Biochemist: The target is a TumE family toxin-antitoxin protein from Halorussus. Its site combines an edge strand near the N-terminus with a neighbouring helix.

Target: MNLENNPRFEFRDGSFVEVSVTRVPESQIHDLGIKYSFQFVNPDGTPVLRYDNAHGVHERHEGDGDGAPIEYEGNVEAHLERFFDEVEELRR

Starting 92-residue minibinder: QYDYRVRMELKNADGDEPADKLLFDLRREAGDDKVVVEAFVIDEDGDVTPDTFLYDFPDADFEDLKEKIAKEYPNFRFALFALRLAFRRLRR

In silico complex, binder last:
């Protein structure tokens, strides 16, 4: 999937998820030819959760913390669904 | 009045503001198997085009929503994916 819009999913309390997916040249760093970032942000603007592959590995970040490896769900849509599952758990 | 709002901006090829914005407010009506979707397009001048309109969907599969959105908003290709996620979360 090639995303040309950076959708923002806004919740009633003012928190939101922002999604970015960009086609990039295939390389050892981005062997899938995509670069993605999913970020969940508190109403006051502080980050809560992020999935990204900016450094060639699939990472999960809590807050402003360092990334930890996570398993990629095989495609960007499934990976985003996992992200939303976790966001909904955090919002409960 | 929404459970989810999906906000998208068209990517401006030259990076200039303003860009069109697409907003969908989604909610499930209490005691009902309907998902209500309100859609708004805010153009580059800040005007709503087309006029705000409302979709009522029974607790039907995503394909009916997909067909309506693809017809009404062909320039927002990611909208269908984002709306699929929101719609599934409301139906659970």
């Amino acid at each position: 999937m090639n995303l040309e819009n950076n959708p923002r999913f806004e919740f009633r309390d003012g928190s939101f998820v922002e999604v970015s997916v960009t086609r990039v040249p295939e390389s050892q760093i981005h062997d899938l030819g995509i670069k993605y970032s999913f970020q969940f942000v508190n109403p006051d603007g502080t980050p809560v959760l992020r999935y990204d592959n900016a450094h060639g590995v699939h990472e999960r970040h809590e807050g402003d913390g360092d990334g930890a490896p996570i398993e990629y769900e095989g495609n960007v849509e499934a990976h985003l669904e996992r992200f939303f599952d976790e966001v909904e758990e955090l919002r409960r | 009045q929404y459970d989810y709002r999906v906000r998208m901006e068209l990517k401006n090829a030259d990076g200039d503001e303003p860009a069109d914005k697409l907003l969908f407010d989604l909610r499930r009506e209490a005691g009902d198997d309907k998902v209500v979707v309100e859609a708004f397009v805010i153009d580059e001048d800040g005007d709503v085009t087309p006029d705000t309109f409302l979709y009522d969907f029974p607790d039907a599969d995503f394909e009916d929503l997909k067909e309506k959105i693809a017809k009404e908003y062909p320039n927002f290709r990611f909208a269908l994916f984002a709306l699929r996620l929101a719609f599934r979360r409301l139906r659970r």

Structural biologist: The binder meets these with its first strand and second helix. All structures and outcomes here are computed, not measured.

Biochemist: The first trial swaps D to G at position 3 and A to G at position 82. Gain or loss?

Structural biologist: Strand residue D3 salt-bridges target R12, and helix residue A82 touches target F9. A predicted loss, with no reliable pose. Glycine may cost both contact and rigidity.

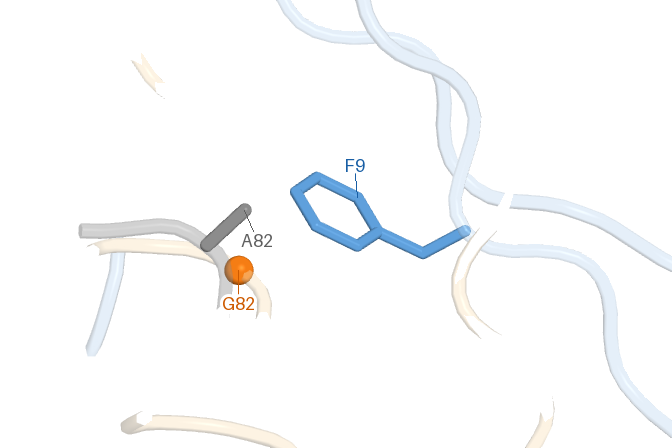
A to G at position 82, old side chain gray, new orange, and target F9 blue. In every panel, a dashed line is a polar contact in that particular model; the description keeps to bonds found in a majority of the models.

Biochemist: Do F to L at position 78 and A to R at position 82 improve binding?

Structural biologist: Helix residue F78 touches target M1, L3, P7 and V19; A82 meets target F9. No, predicted binding declines. The pose is uncertain, but arginine probably suits this nonpolar patch poorly.

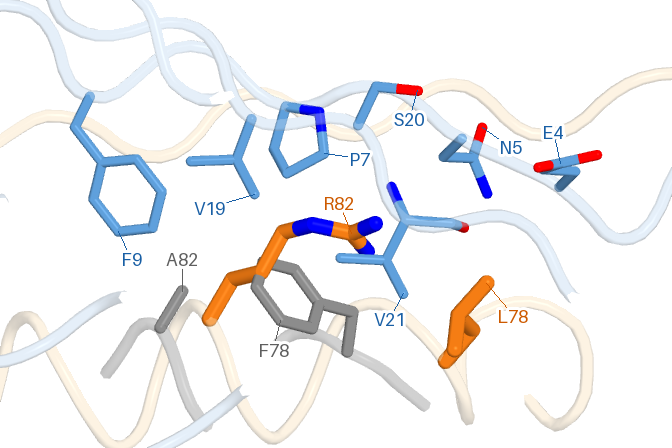
F to L at position 78 and A to R at position 82, with target P7, F9 and V19.

Biochemist: Does binding rise after R to V at position 5 and F to H at position 78?

Structural biologist: Binder R5 pairs backbones with target E10, and F78 covers that patch. No, it is predicted to fall, leaving placement unclear. Histidine may be too polar there.

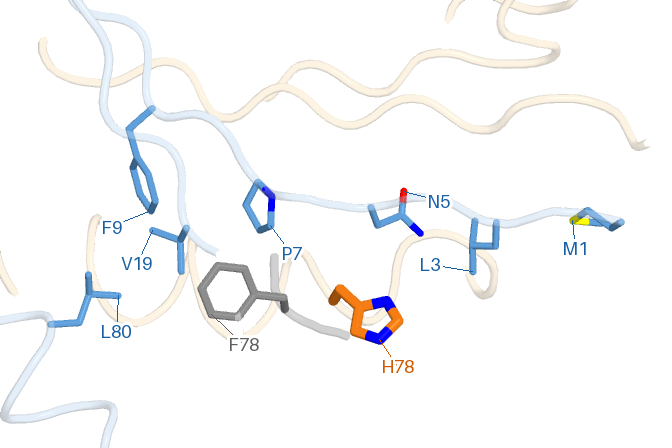
F to H at position 78, with target L3, P7 and V19.

Biochemist: Is binding preserved, improved or reduced with A to R at position 82 and R to N at position 84?

Structural biologist: A82 meets target F9, and R84 grazes target E77. Reduced, in the prediction, without a dependable pose. Arginine at 82 is again suspect, though never tried alone.

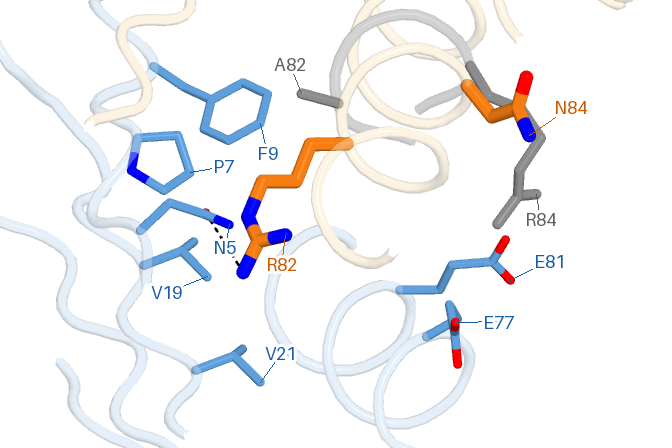
A to R at position 82 and R to N at position 84, with target F9 and E77.

Biochemist: Would E to H at position 9 and R to N at position 88 make the binder better?

Structural biologist: Binder E9 skims target E4, N5 and N6; R88 salt-bridges target E81. Probably not; predicted binding looks unchanged, so the start stays. Histidine makes little contact, and the lost bridge seems dispensable.

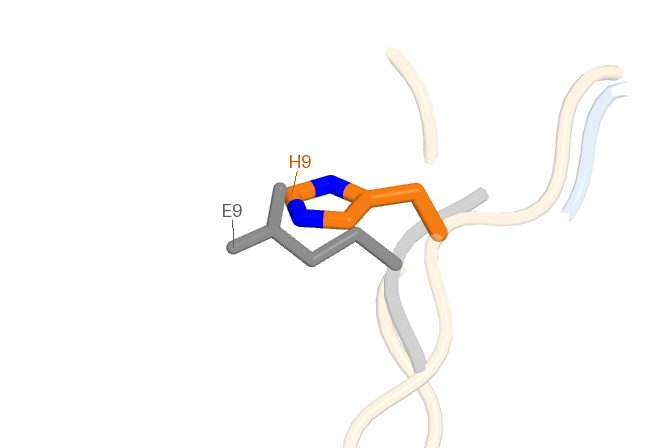
E to H at position 9, with no target residue close enough to draw.

Biochemist: Does Q to D at position 1 give the target a stronger partner?

Structural biologist: The binder's terminal Q1 has no lasting contact. Yes, a stronger predicted partner, which becomes the working design. D1 salt-bridges target R12, so complementary charge likely helps.

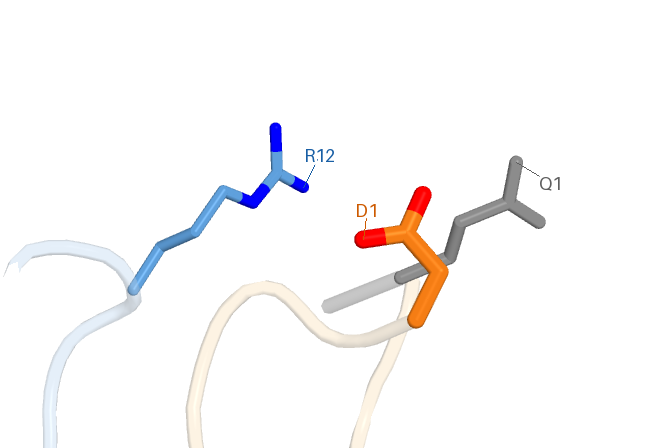
Q to D at position 1, with target R12.

Biochemist: Are E to R at position 9 and A to L at position 82 a gain or a loss?

Structural biologist: E9 skims target E4 and N5; A82 touches target P7 and F9. A predicted gain, and both carry forward. R9 only grazes target N5, whereas L82 reaches target P7, R8, F9, V19 and F84, suggesting leucine fills a hydrophobic gap.

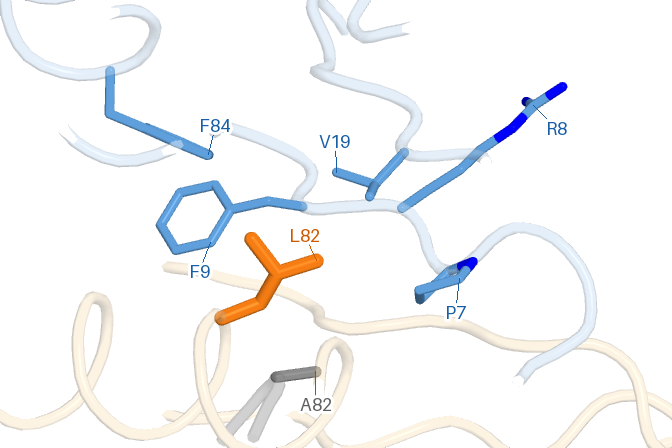
A to L at position 82, with target P7, F9, V19 and F84.

Biochemist: Do A to R at position 79 and A to S at position 86 improve on the working design?

Structural biologist: In the helix, A79's backbone hydrogen-bonds to target E4, and A86 touches target F9. No, predicted binding declines sharply, with no trustworthy pose. Crowding or added polarity could be responsible.

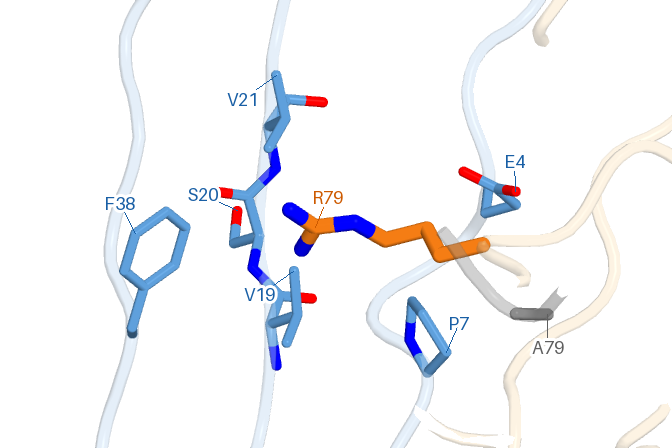
A to R at position 79, laid onto the earlier pose, with target E4, P7 and V19.

Biochemist: Does binding rise after Y to W at position 2 and R to H at position 89?

Structural biologist: Loop residue Y2 brushes target E10 and R12; helix residue R89 salt-bridges target E88. No, predicted binding falls steeply. W2 gains contact with target F11, but H89 loses the bridge, which may matter more.

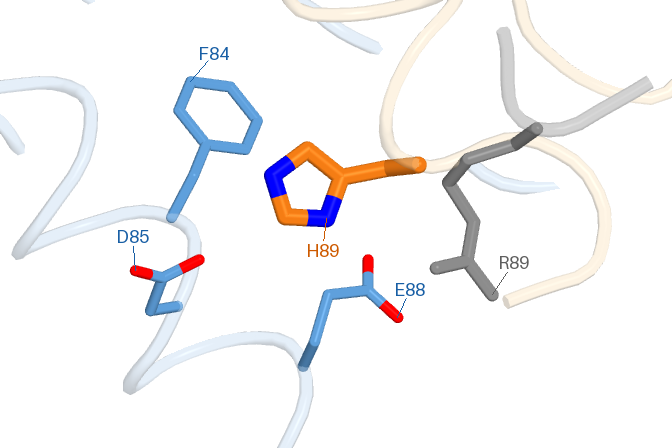
R to H at position 89, with target F84, D85 and E88.

Biochemist: Is binding preserved following K to P at position 11 and L to F at position 85?

Structural biologist: Strand residue K11 grazes target N2; helix residue L85 rests on target F9 and F84. Greatly reduced, as modelled. F85 keeps both partners, so these contacts don't explain it; proline may distort the strand.

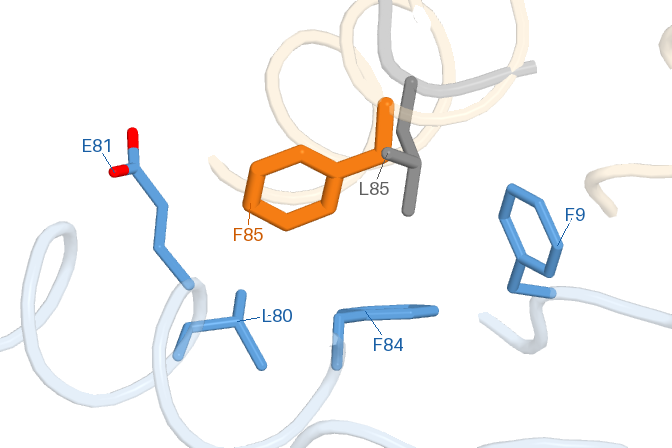
L to F at position 85, with target F9 and F84.

Biochemist: Would R to M at position 77 and L to I at position 85 help?

Structural biologist: Helix residue R77 bonds to target E4 through its backbone and salt-bridges target E77; L85 meets target F9 and F84. Probably not; the prediction is worse. M77 loses both links, and I85 trades target F9 for L80. Either could hurt.

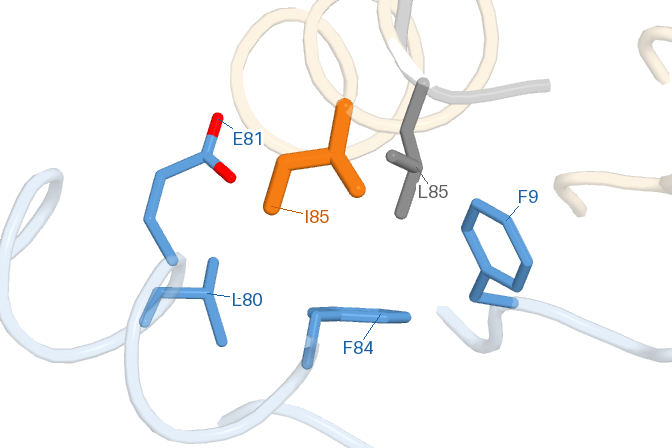
L to I at position 85, with target F9, L80 and F84.

Biochemist: Do M to V at position 8 and R to H at position 9 make a stronger partner?

Structural biologist: M8 touches target P7, and R9 skims target N5. Yes, stronger by prediction, and both join the working design. V8 lies against target E4, while H9 pairs backbones with target N5. Histidine made no such bond earlier, so strand-favoring valine may help align it.

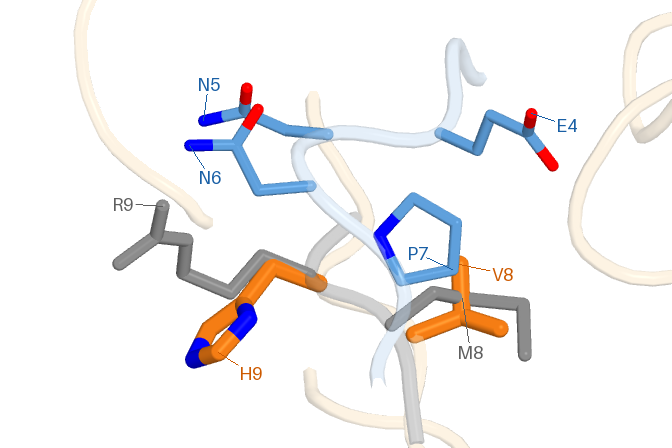
M to V at position 8 and R to H at position 9, with target E4 and N5.

Biochemist: H to R at position 9 with A to Y at position 79: gain or loss?

Structural biologist: H9 pairs with target N5, and A79's backbone bonds to target E4. A large predicted loss. Both bonds vanish, and Y79 leans on target P7, perhaps wedging the chains apart.

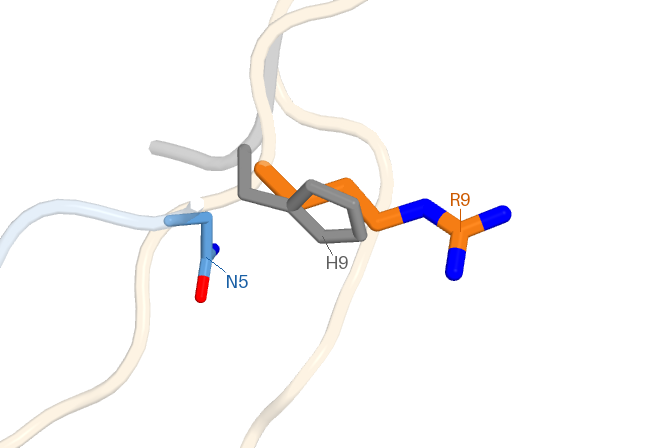
H to R at position 9, with target N5.

Biochemist: Do D to L at position 3 and R to Y at position 7 improve binding?

Structural biologist: Both binder residues pair with the target's strand, D3 also salt-bridging target R12, and R7 target E10. No, predicted binding declines greatly. No clear pose emerges, plausibly because both charge pairs are removed.

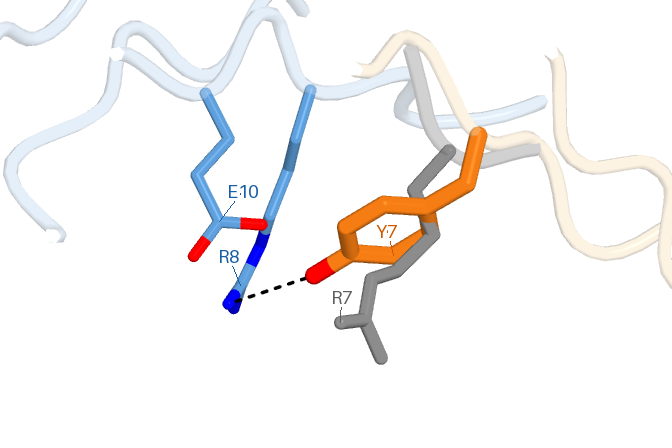
R to Y at position 7, with target R8 and E10.

Biochemist: Does binding rise after D to L at position 3 and L to I at position 85?

Structural biologist: D3 holds target R12; L85 meets target F9 and F84. No, predicted binding drops sharply. Binder L3 loses the bridge and backbone bond, and I85 again leaves target F9. Both probably contribute.

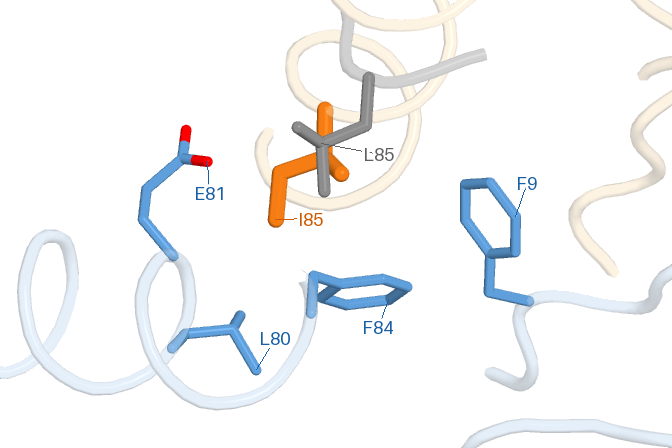
L to I at position 85, with target F9, L80 and F84.

Biochemist: Is binding preserved, improved or reduced following R to Y at position 77?

Structural biologist: Binder R77 salt-bridges target E77. Predicted binding is reduced. Tyrosine still touches and hydrogen-bonds that glutamate, so this lone swap suggests the charge matters.

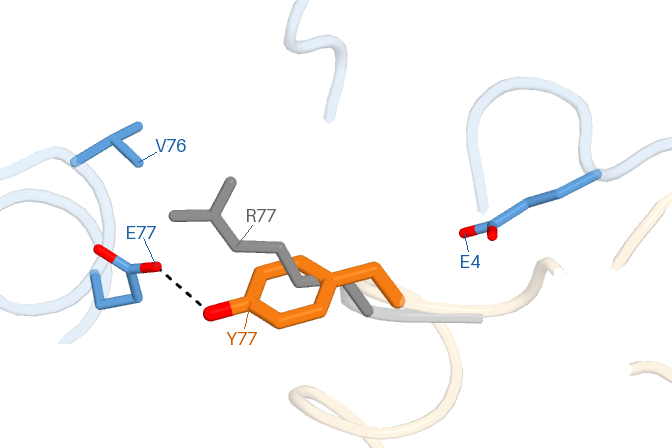
R to Y at position 77, with target E4, V76 and E77.

Biochemist: Would R to S at position 77 and A to Y at position 79 make the binder better?

Structural biologist: R77 holds target E77, and A79 target E4. Probably not; the prediction is far worse. S77 loses contact, while Y79 meets target N5 and P7. Neighbouring binder residues release target E4, again suggesting crowding.

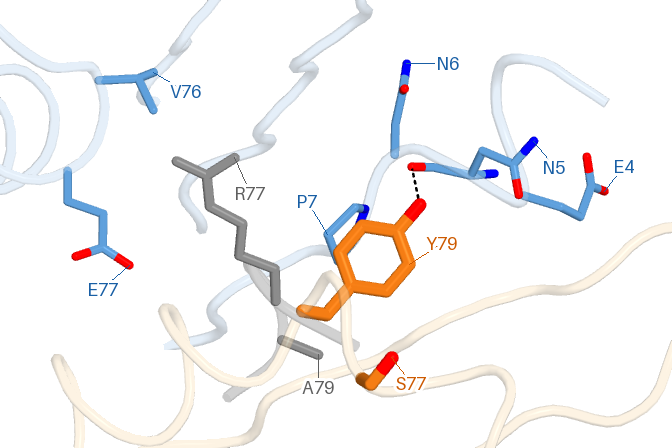
R to S at position 77 and A to Y at position 79, with target E4, N5, P7 and E77.

Biochemist: Do V to N at position 8 and R to L at position 89 give a stronger partner?

Structural biologist: V8 touches target E4, and R89 salt-bridges target E88. No, a much weaker one is predicted. N8 shifts to target P7; L89 touches target F9 and E88 without a bridge. As with histidine at 89, lost charge may be the cost.

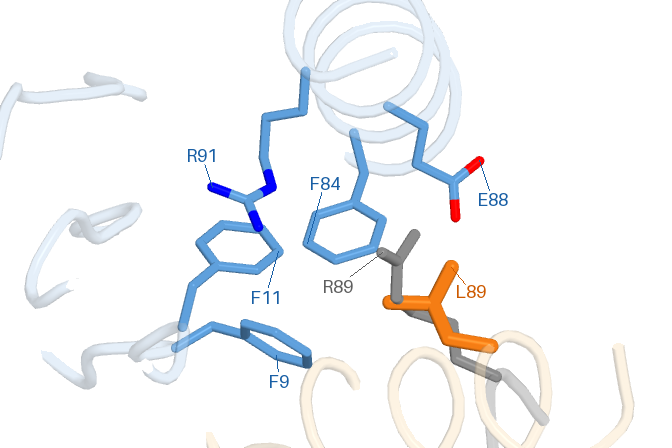
R to L at position 89, with target F9 and E88.

Biochemist: Which design is best overall?

Structural biologist: The one carrying D1, V8, H9 and L82, predicted to bind far better than the start, with a confidently modelled interface.

Its sequence: DYDYRVRVHLKNADGDEPADKLLFDLRREAGDDKVVVEAFVIDEDGDVTPDTFLYDFPDADFEDLKEKIAKEYPNFRFALFLLRLAFRRLRR

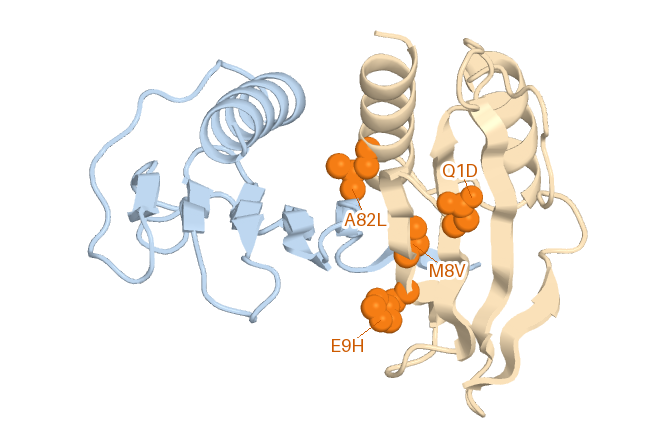
The final complex, target pale blue and binder pale orange, with changed side chains as orange spheres.

Biochemist: What does this target want from a binder?

Structural biologist: The predictions favor a strand paired along the target's edge, extended through V8 and H9, with acidic residues at 1 and 3 near target R12 and arginine at 7 facing target E10. On the binder's helix, they favor hydrophobic F78, L82 and L85 over the patch around target F9, V19 and F84, flanked by arginines at 77 and 89 for target E77 and E88.

They disfavor removing those charges, bulk at 79, glycine or arginine at 82, and reshaping L85. Most of these warnings come from paired swaps, so blame for any single one remains an inference.